The starting design was a 65-residue minibinder, modelled against an Lrp/AsnC family transcriptional regulator from Oceanospirillales.

Target sequence: MDKFDRQILNLLQHNRLTAEQLSETVGLSPSACLRRVKHLKDIGVIEREVVVVSPKAAGRSLTIIVTVRFHEESVDHHREFQKLVISHPLVTQCYYVTGTSDFVMILNASDMGEYDRFATTYLLDAPNVCQFETQVVMKTIKRSLALPLEAAQEL

Starting binder: MSDERLRFRLRVEFEPDGRAEGHLIIERDGRIVEHRLYREVRTREEKREFLRRALSAFRRYLEER

Predicted complex (target, then binder):
């Protein structure tokens, strides 16, 4: 991956741009930019292209952070929990973490009632959850998927 | 826009004997306005009730801001 690929990726992570617009900034022809984008998709460097929707516009302004810990060595329950969070539309992010908890997840709910039903079903009624903690996000300071591609990666 | 500083933290822990404990803290503008300990919660119905009460308490603060 060269400097032109990095420039293209940095631009595309923030805006939907035409080949002409990429060409103007990167200094390659529009056709060269398109070939590079196609290659980056083919090799999996560009995983997917999506639009970012306002949580307010989607009616899902309630952002909740939940940490979960399971009883001791509950390998099967970790796998079942992972299957749940992968498929559940309220869970927008989930991470298996180090520390005193096993998972940290981010939910985007429409209201506290929707979260109440989720927590009842998947946290309170879950047979091997030994602890969970709920924090409500009051203000989103930053929510970005962009990963900067700079010369620092070469260090 | 509103610069209201409302914070909600609910921790629920399940003991090996089936007992649950809950700890609710709600802060508004840097001051604790709700601090509750739910102890000796054992039945499924009791666990659901304390969760509902904790979330309802926070819901009231959200509606007031």
């Amino acid at each position: 991956m060269d400097k032109f690929d990095r420039q293209i990726l940095n631009l595309l992570q923030h805006n939907r741009l035409t080949a002409e617009q990429l060409s103007e900034t990167v200094g390659l022809s529009p056709s060269a930019c398109l070939r590079r984008v196609k290659h980056l998709k083919d090799i999996g460097v560009i995983e997917r292209e999506v639009v970012v929707v306002s949580p307010k516009a989607a009616g899902r302004s309630l952002t909740i952070i939940v940490t979960v810990r399971f009883h001791e060595e509950s390998v099967d329950h970790h796998r079942e929990f992972q299957k749940l969070v992968i498929s559940h539309p309220l869970v927008t992010q989930c991470y298996y973490v180090t520390g005193t908890s096993d998972f940290v997840m981010i939910l985007n709910a429409s209201d506290m009632g929707e979260y109440d039903r989720f927590a009842t079903t998947y946290l309170l009624d879950a047979p091997n959850v030994c602890q969970f903690e709920t924090q409500v996000v009051m203000k989103t300071i930053k929510r970005s998927l962009a990963l900067p591609l700079e010369a620092a990666q070469e260090l | 826009m509103s610069d209201e500083r409302l914070r909600f933290r609910l921790r629920v822990e399940f003991e090996p004997d089936g007992r649950a404990e809950g700890h609710l803290i709600i802060e508004r503008d840097g001051r604790i306005v709700e601090h509750r300990l739910y102890r000796e919660v054992r039945t499924r119905e009791e666990k659901r009730e304390f969760l509902r009460r904790a979330l309802s308490a926070f819901r009231r603060y959200l509606e007031e801001r």

The binder's first strand ran along a target strand, with Leu10, Val12 and the loop residue Phe14 making backbone hydrogen bonds to the target's Thr134, Phe132 and Cys130. Alongside it, the binder's helix laid Leu51, Leu55 and Phe58 against the target's helical stretch from Met112 to Leu124. All structures and changes in binding described here came from computation, not experiment. Each step made one or more swaps in the parent, the best design up to that point, and was judged against it.

Step 1 was Arg7→Pro, at a binder strand position with no consistent target contact. The swap was predicted to be neutral, and the parent stayed. Pro7 grazed the target's Met138, and binder Arg9 gained packing on the target's Gln135, while the binder's Leu6 and Phe8 each lost a contact. These shifts may have offset one another.

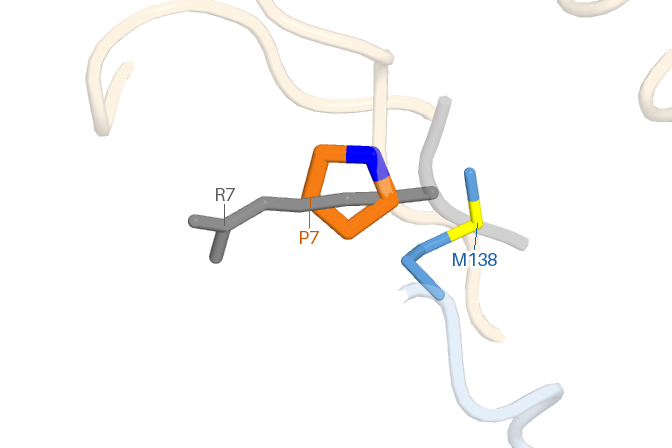
Arg7→Pro beside the target's Met138, with the old side chain in gray, the new one in orange and target residues in blue. The close-ups each come from a single predicted structure, whose polar contacts are dashed; the text goes by what most predictions agree on, which may be fewer bonds.

Step 2 combined Phe8→Tyr + Arg52→Tyr + Arg65→Lys. Phe8 had packed on the target's Thr134 and Val136, while the arginines only brushed its Asp116 and Met138, respectively. The variant ranked about level with the parent and was not kept. Tyr8 retained Val136, Tyr52 still brushed Asp116, and Lys65 had no lasting partner. Such peripheral changes probably left the main interface intact.

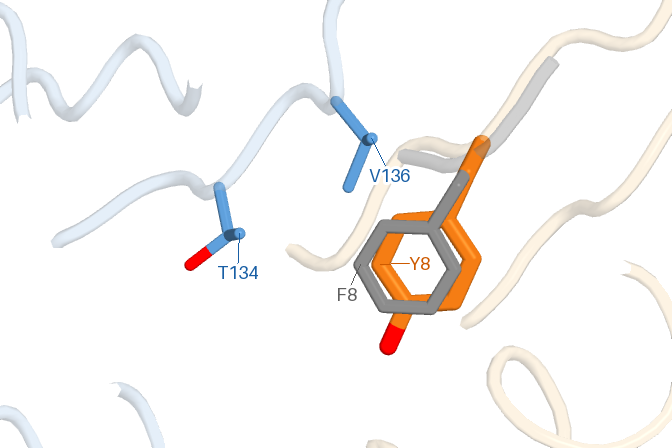
Phe8→Tyr with the target's Thr134 and Val136.

Step 3 tried Phe8→Tyr + Arg11→Leu + Arg44→Tyr + Leu55→Ile. On the target, Phe8 had touched Thr134 and Val136, Arg11 had hydrogen-bonded to Gln131 and packed on Glu133, Arg44 had formed a salt bridge with Asp125, and Leu55 had rested on Met112, Tyr115 and Asp116. This was a poorer predicted binder, with no reliable placement on the target. Lost polar contacts or a β-branched residue in the helix could have contributed, but neither was isolated.

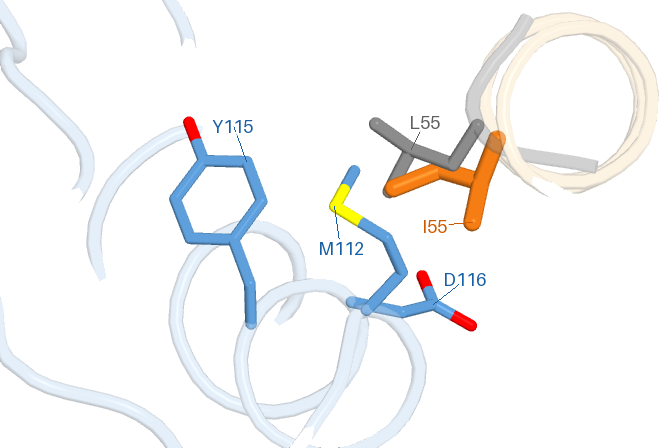
Leu55→Ile with the target's Met112, Tyr115 and Asp116.

Step 4 made Arg11→Gln + Glu13→Met + Leu51→Arg + Leu62→Glu. Arg11 had lain against the target's Gln131 and Glu133, and Glu13 had paired with its Arg69. Leu51 had packed on its Ala119 and Leu124, and Leu62 on its Met138. The variant was far inferior by the score, and its binding geometry was uncertain. Putting charges on nonpolar patches was a plausible cause, since burying a charge means stripping away its water.

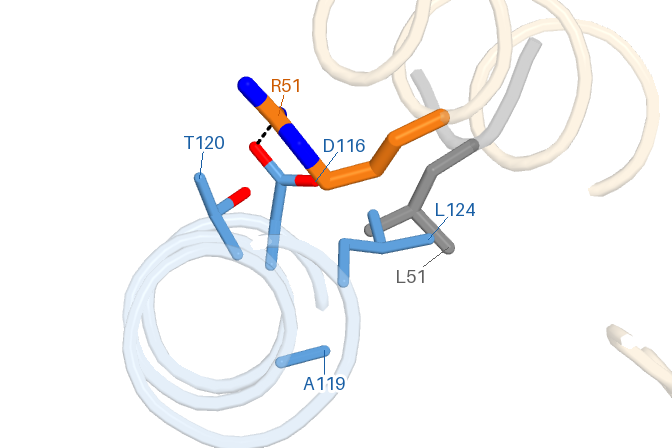
Leu51→Arg with the target's Asp116, Ala119, Thr120 and Leu124.

Step 5 was Leu10→His alone, where the binder's strand hydrogen-bonded to the backbone of the target's Thr134. The swap was predicted to be deleterious, and the complex could not be modelled with confidence. Histidine has the same backbone groups, so the trouble presumably came from its side chain, perhaps a polar ring fitting badly where leucine had supported the strand.

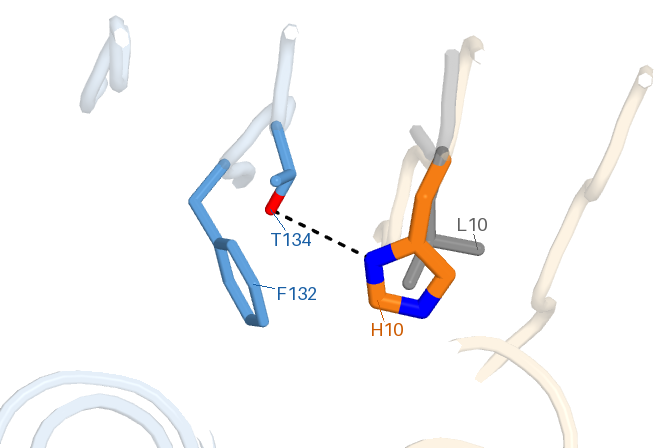
Leu10→His with the target's Phe132 and Thr134.

Step 6 joined Arg11→Glu + Arg48→Ile + Leu51→Tyr. Arg11 had contacted the target's Gln131 and Glu133, Arg48 its Thr120 and Asp125, and Leu51 its Ala119 and Leu124. The design ranked much lower and gave no dependable pose. Glu11 might have repelled Glu133, isoleucine could not preserve the salt bridge to Asp125, and tyrosine may have crowded the interface between the helices.

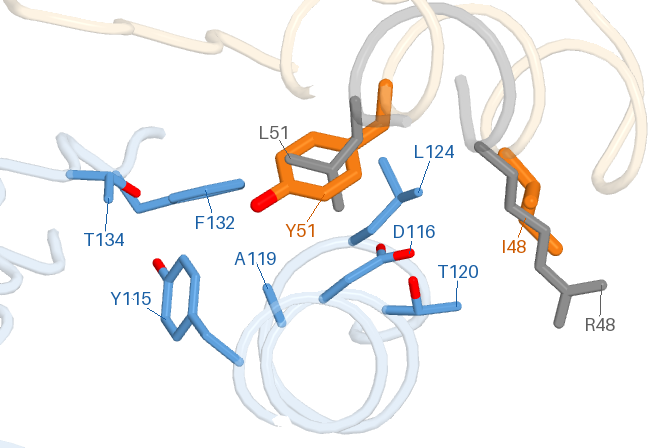
Leu51→Tyr and Arg48→Ile amid target residues including Ala119, Thr120 and Leu124.

Step 7 brought Leu10→Phe + Arg11→Lys + Phe14→Tyr + Arg48→Val. Leu10 had paired with the target's Thr134, Arg11 had bonded to its Gln131, and Arg48 had reached its Thr120 and Asp125. Phe14 had sat against its Leu124, Val129, Cys130 and Phe132. The modelled interaction got weaker, and the new contacts could not be read reliably. Extra bulk at positions 10 and 14 was one possible explanation.

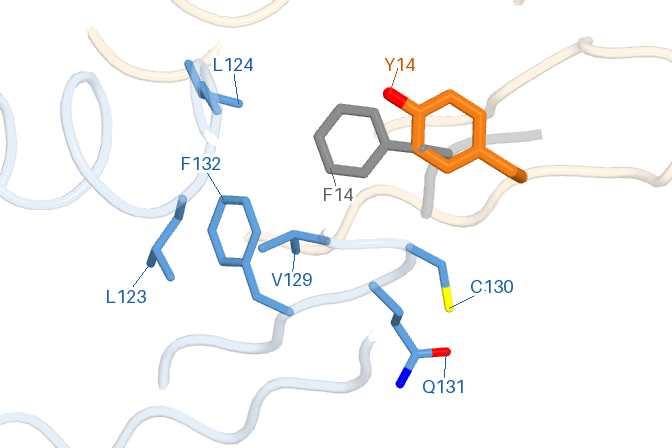
Phe14→Tyr, with the variant overlaid on the earlier design's pose, near the target's Leu124, Val129, Cys130 and Phe132.

Step 8 was the single swap Phe14→Leu, in the binder loop that packed on the target's Leu124, Val129, Cys130 and Phe132. The result was a better predicted binder and became the parent. Leu14 kept all that packing and the backbone bond to Cys130, and its backbone gained a hydrogen bond to the target's His71. Binder Pro16 also settled against His71. The smaller side chain seemed to fill the hydrophobic pocket while letting the loop sit more snugly.

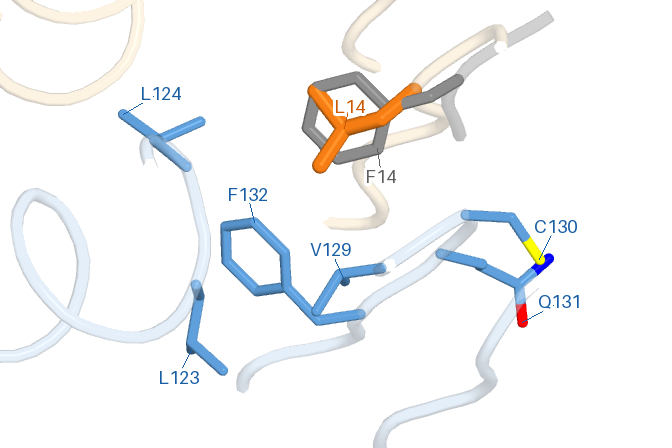
Phe14→Leu with the target's Leu123, Leu124, Val129, Cys130 and Phe132.

Step 9 tested Pro16→Thr + Arg44→Tyr + Leu51→Met. Pro16 had leaned on the target's His71, Arg44 had paired with its Asp125, and Leu51 had covered its Ala119 and Leu124. The variant ranked lower. Thr16 still touched His71, Tyr44 met Asp125 without a salt bridge, and Met51 traded Ala119 for the target's Phe132. The lost charge pair or the shifted packing may have been responsible.

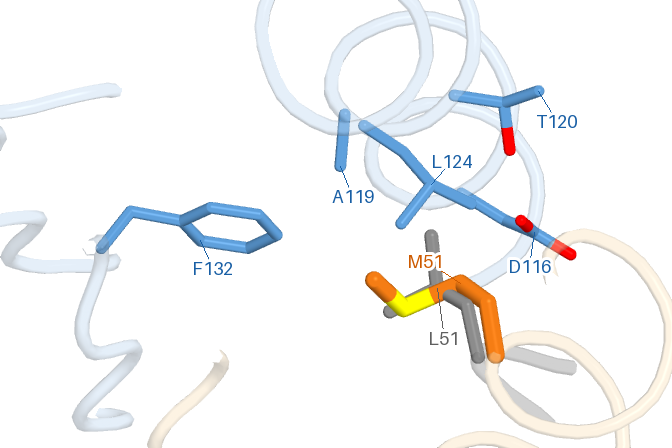
Leu51→Met with the target's Ala119, Leu124 and Phe132.

Step 10 was Leu55→Tyr, at the binder helix position resting on the target's Met112, Tyr115 and Asp116. By the score, it was inferior to the parent. Yet Tyr55 kept those contacts, added the target's Ala119 and hydrogen-bonded to its Thr134. The contacts did not explain the loss, although the ring may have been too large to fit without strain.

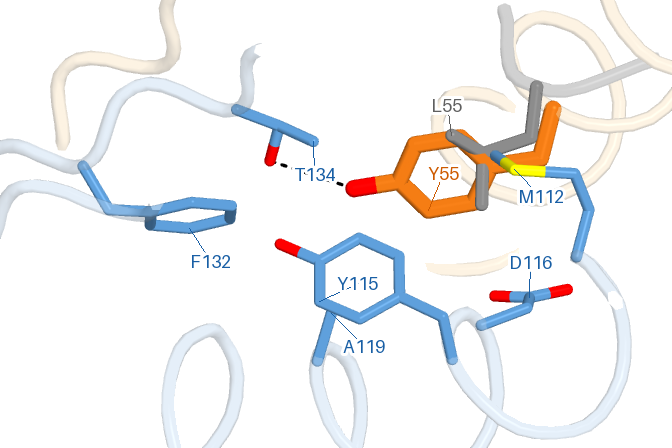
Leu55→Tyr with the target's Met112, Tyr115, Asp116, Ala119 and Thr134.

Step 11 introduced Leu6→Phe + Phe8→Gln + Glu13→Lys + Arg44→Glu. On the target, Leu6 had packed on Met138 and Phe8 on Thr134 and Val136, while Glu13 skimmed Cys130 and Gln131 and Arg44 paired with Asp125. Together the swaps were predicted to be deleterious. Phe6 held Met138, Gln8 hydrogen-bonded to the Val136 backbone, and Lys13 packed on Gln131. However, Glu44 put a negative charge beside Asp125, and binder Leu14 lost the target's Phe132. Those costs possibly outweighed the gains.

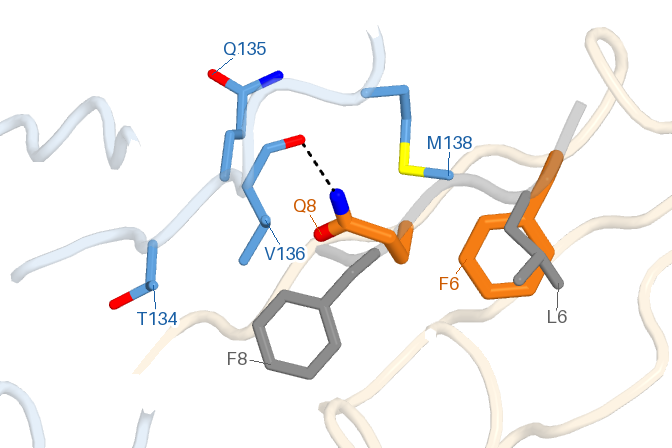
Phe8→Gln and Leu6→Phe with the target's Thr134, Val136 and Met138.

Step 12 comprised Arg11→Lys + Leu14→Thr + Pro16→Ser + Arg52→Lys. Arg11 had packed on the target's Gln131 and Glu133, Leu14 had filled the pocket by its Leu124 and Phe132, Pro16 had touched its His71, and Arg52 had grazed its Asp116. A poorer predicted binder resulted. Thr14 kept only the backbone bond to the target's Cys130, Lys11 lost Glu133, and Ser16 hardly reached His71. Vacating the pocket was a likely cost, which a new salt bridge from binder Arg48 to Asp116 did not make up for.

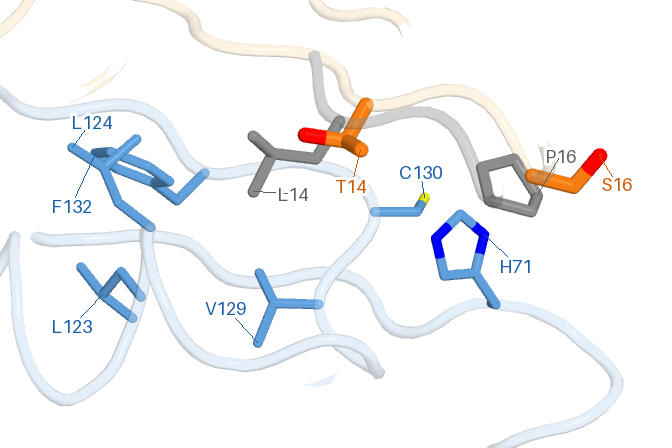
Leu14→Thr and Pro16→Ser with the target's His71, Leu124, Val129, Cys130 and Phe132.

Step 13 was Phe8→Leu, replacing the binder ring that lay on the target's Thr134 and Val136. The modelled interaction got stronger, and this design became the parent. Leu8 packed on Val136 and formed a backbone-to-backbone hydrogen bond with it, and binder Leu62 now reached Val136 too. A more compact hydrophobic side chain apparently let the strand pairing extend and the helix close in.

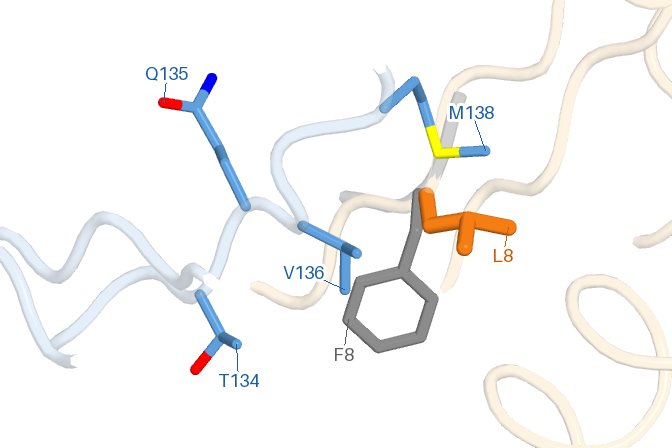
Phe8→Leu with the target's Thr134, Val136 and Met138.

Step 14 made Arg59→Gln, where the binder's helix had only glancing contact with the target's Met112. The ranking was essentially unchanged, so the parent stood. Gln59 packed on Met112, but this contact at the rim seemed to add little.

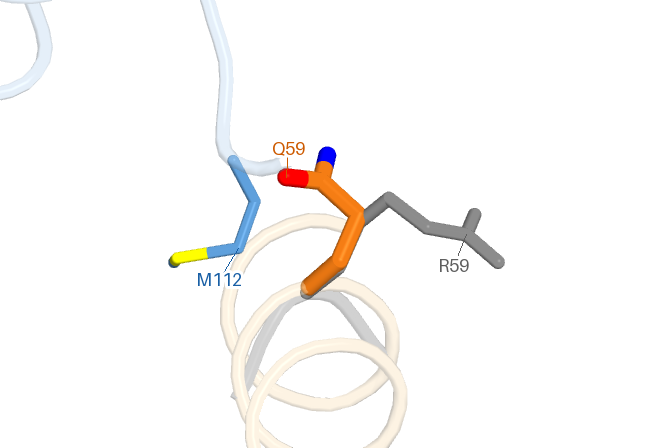
Arg59→Gln beside the target's Met112.

Step 15 applied Leu8→Phe + Arg11→Ser + Lys47→Tyr + Leu51→Ala. Leu8 had paired with the target's Val136, and Arg11 had a salt bridge to its Glu133. Lys47 had touched its Leu124, and Leu51 its Ala119, Thr120 and Leu124. The variant ranked far lower, with no trustworthy pose. It undid a favorable swap at position 8, and the short side chains at 11 and 51 probably gave up further packing.

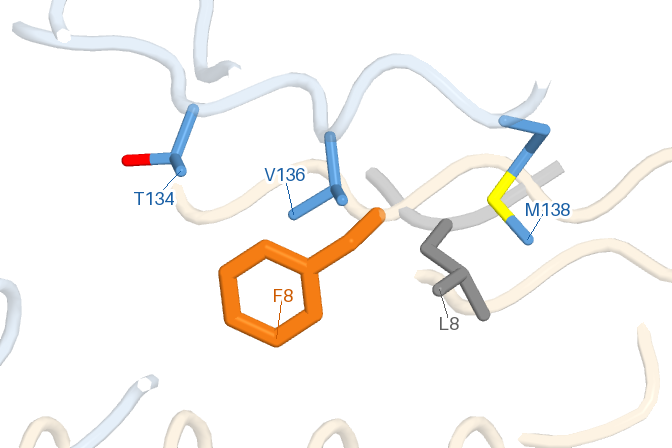
Leu8→Phe with the target's Thr134, Val136 and Met138.

Step 16 grouped Pro16→Arg + Glu45→Arg + Arg59→Gln + Glu63→Asp. Pro16 had packed on the target's His71 and Arg59 had brushed its Met112, while neither glutamate had a regular target partner. The set was predicted to be beneficial and was carried forward whole. Arg16 kept His71 and added a salt bridge to the target's Glu73, while Gln59 only grazed Met112 and the other two stayed clear. The charge pair was a plausible reason, but Arg16 was never tested alone.

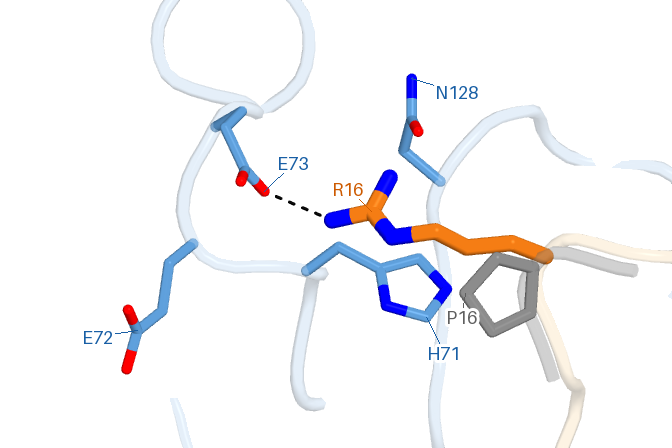
Pro16→Arg with the target's His71, Glu72 and Glu73.

Step 17 was Glu15→Pro + Phe50→Met + Phe58→Met. Glu15 had lightly touched the target's His71, Phe50 had no persistent target contact, and Phe58 had packed on the target's Met112 and Val136. The variant was superior by the score, and all three swaps were kept. Pro15 grazed the target's His71 and Cys130, Met50 stayed off the target, and Met58 retained only Met112. Binder Gln59 packed on Met112, while binder Arg9 lost its salt bridge to the target's Glu133. These contacts offered no clear explanation, though proline may have stiffened the loop.

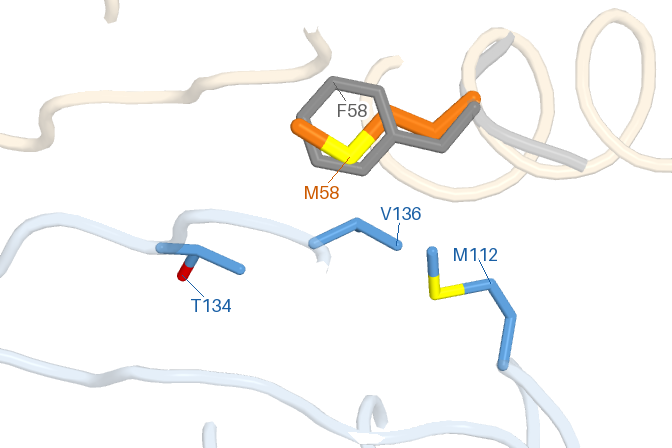
Phe58→Met with the target's Met112, Thr134 and Val136.

That design was the best overall, a far better predicted binder than the start, with a confidently modelled interface. It carried Phe8→Leu + Phe14→Leu + Glu15→Pro + Pro16→Arg + Glu45→Arg + Phe50→Met + Phe58→Met + Arg59→Gln + Glu63→Asp.

Final binder: MSDERLRLRLRVELPRDGRAEGHLIIERDGRIVEHRLYREVRTRREKREMLRRALSAMQRYLDER

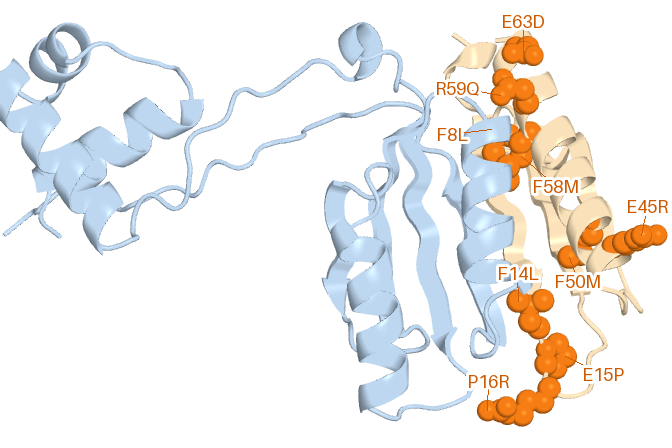
The final complex, with the target in pale blue, the binder in pale orange and side chains that differ from the start as orange spheres.

For this target, the predictions favored backbone pairing of binder positions 8, 10, 12 and 14 with the target's Val136, Thr134, Phe132 and Cys130, backed by medium-sized aliphatic side chains. The clearest preferences were leucine over phenylalanine at 8, on Val136, and at 14, in the pocket formed by the target's Leu124, Val129 and Phe132. They also favored keeping Leu10 in the strand and Leu51 and Leu55 against the target's helical face, with nonpolar residues at 58 and 62 covering its Met112, Val136 and Met138.

Support for arginine at binder positions 11, 16, 44 and 48, near acidic target residues, was less direct: it came only from combined swaps, and their salt bridges did not persist in the final model. The predictions argued against histidine at 10 and tyrosine at 55, even though the latter added contacts. More tentatively, they disfavored a small polar residue at 14, a charged, bulky or tiny one at 51, and acidic side chains facing the target's Asp125 or Glu133.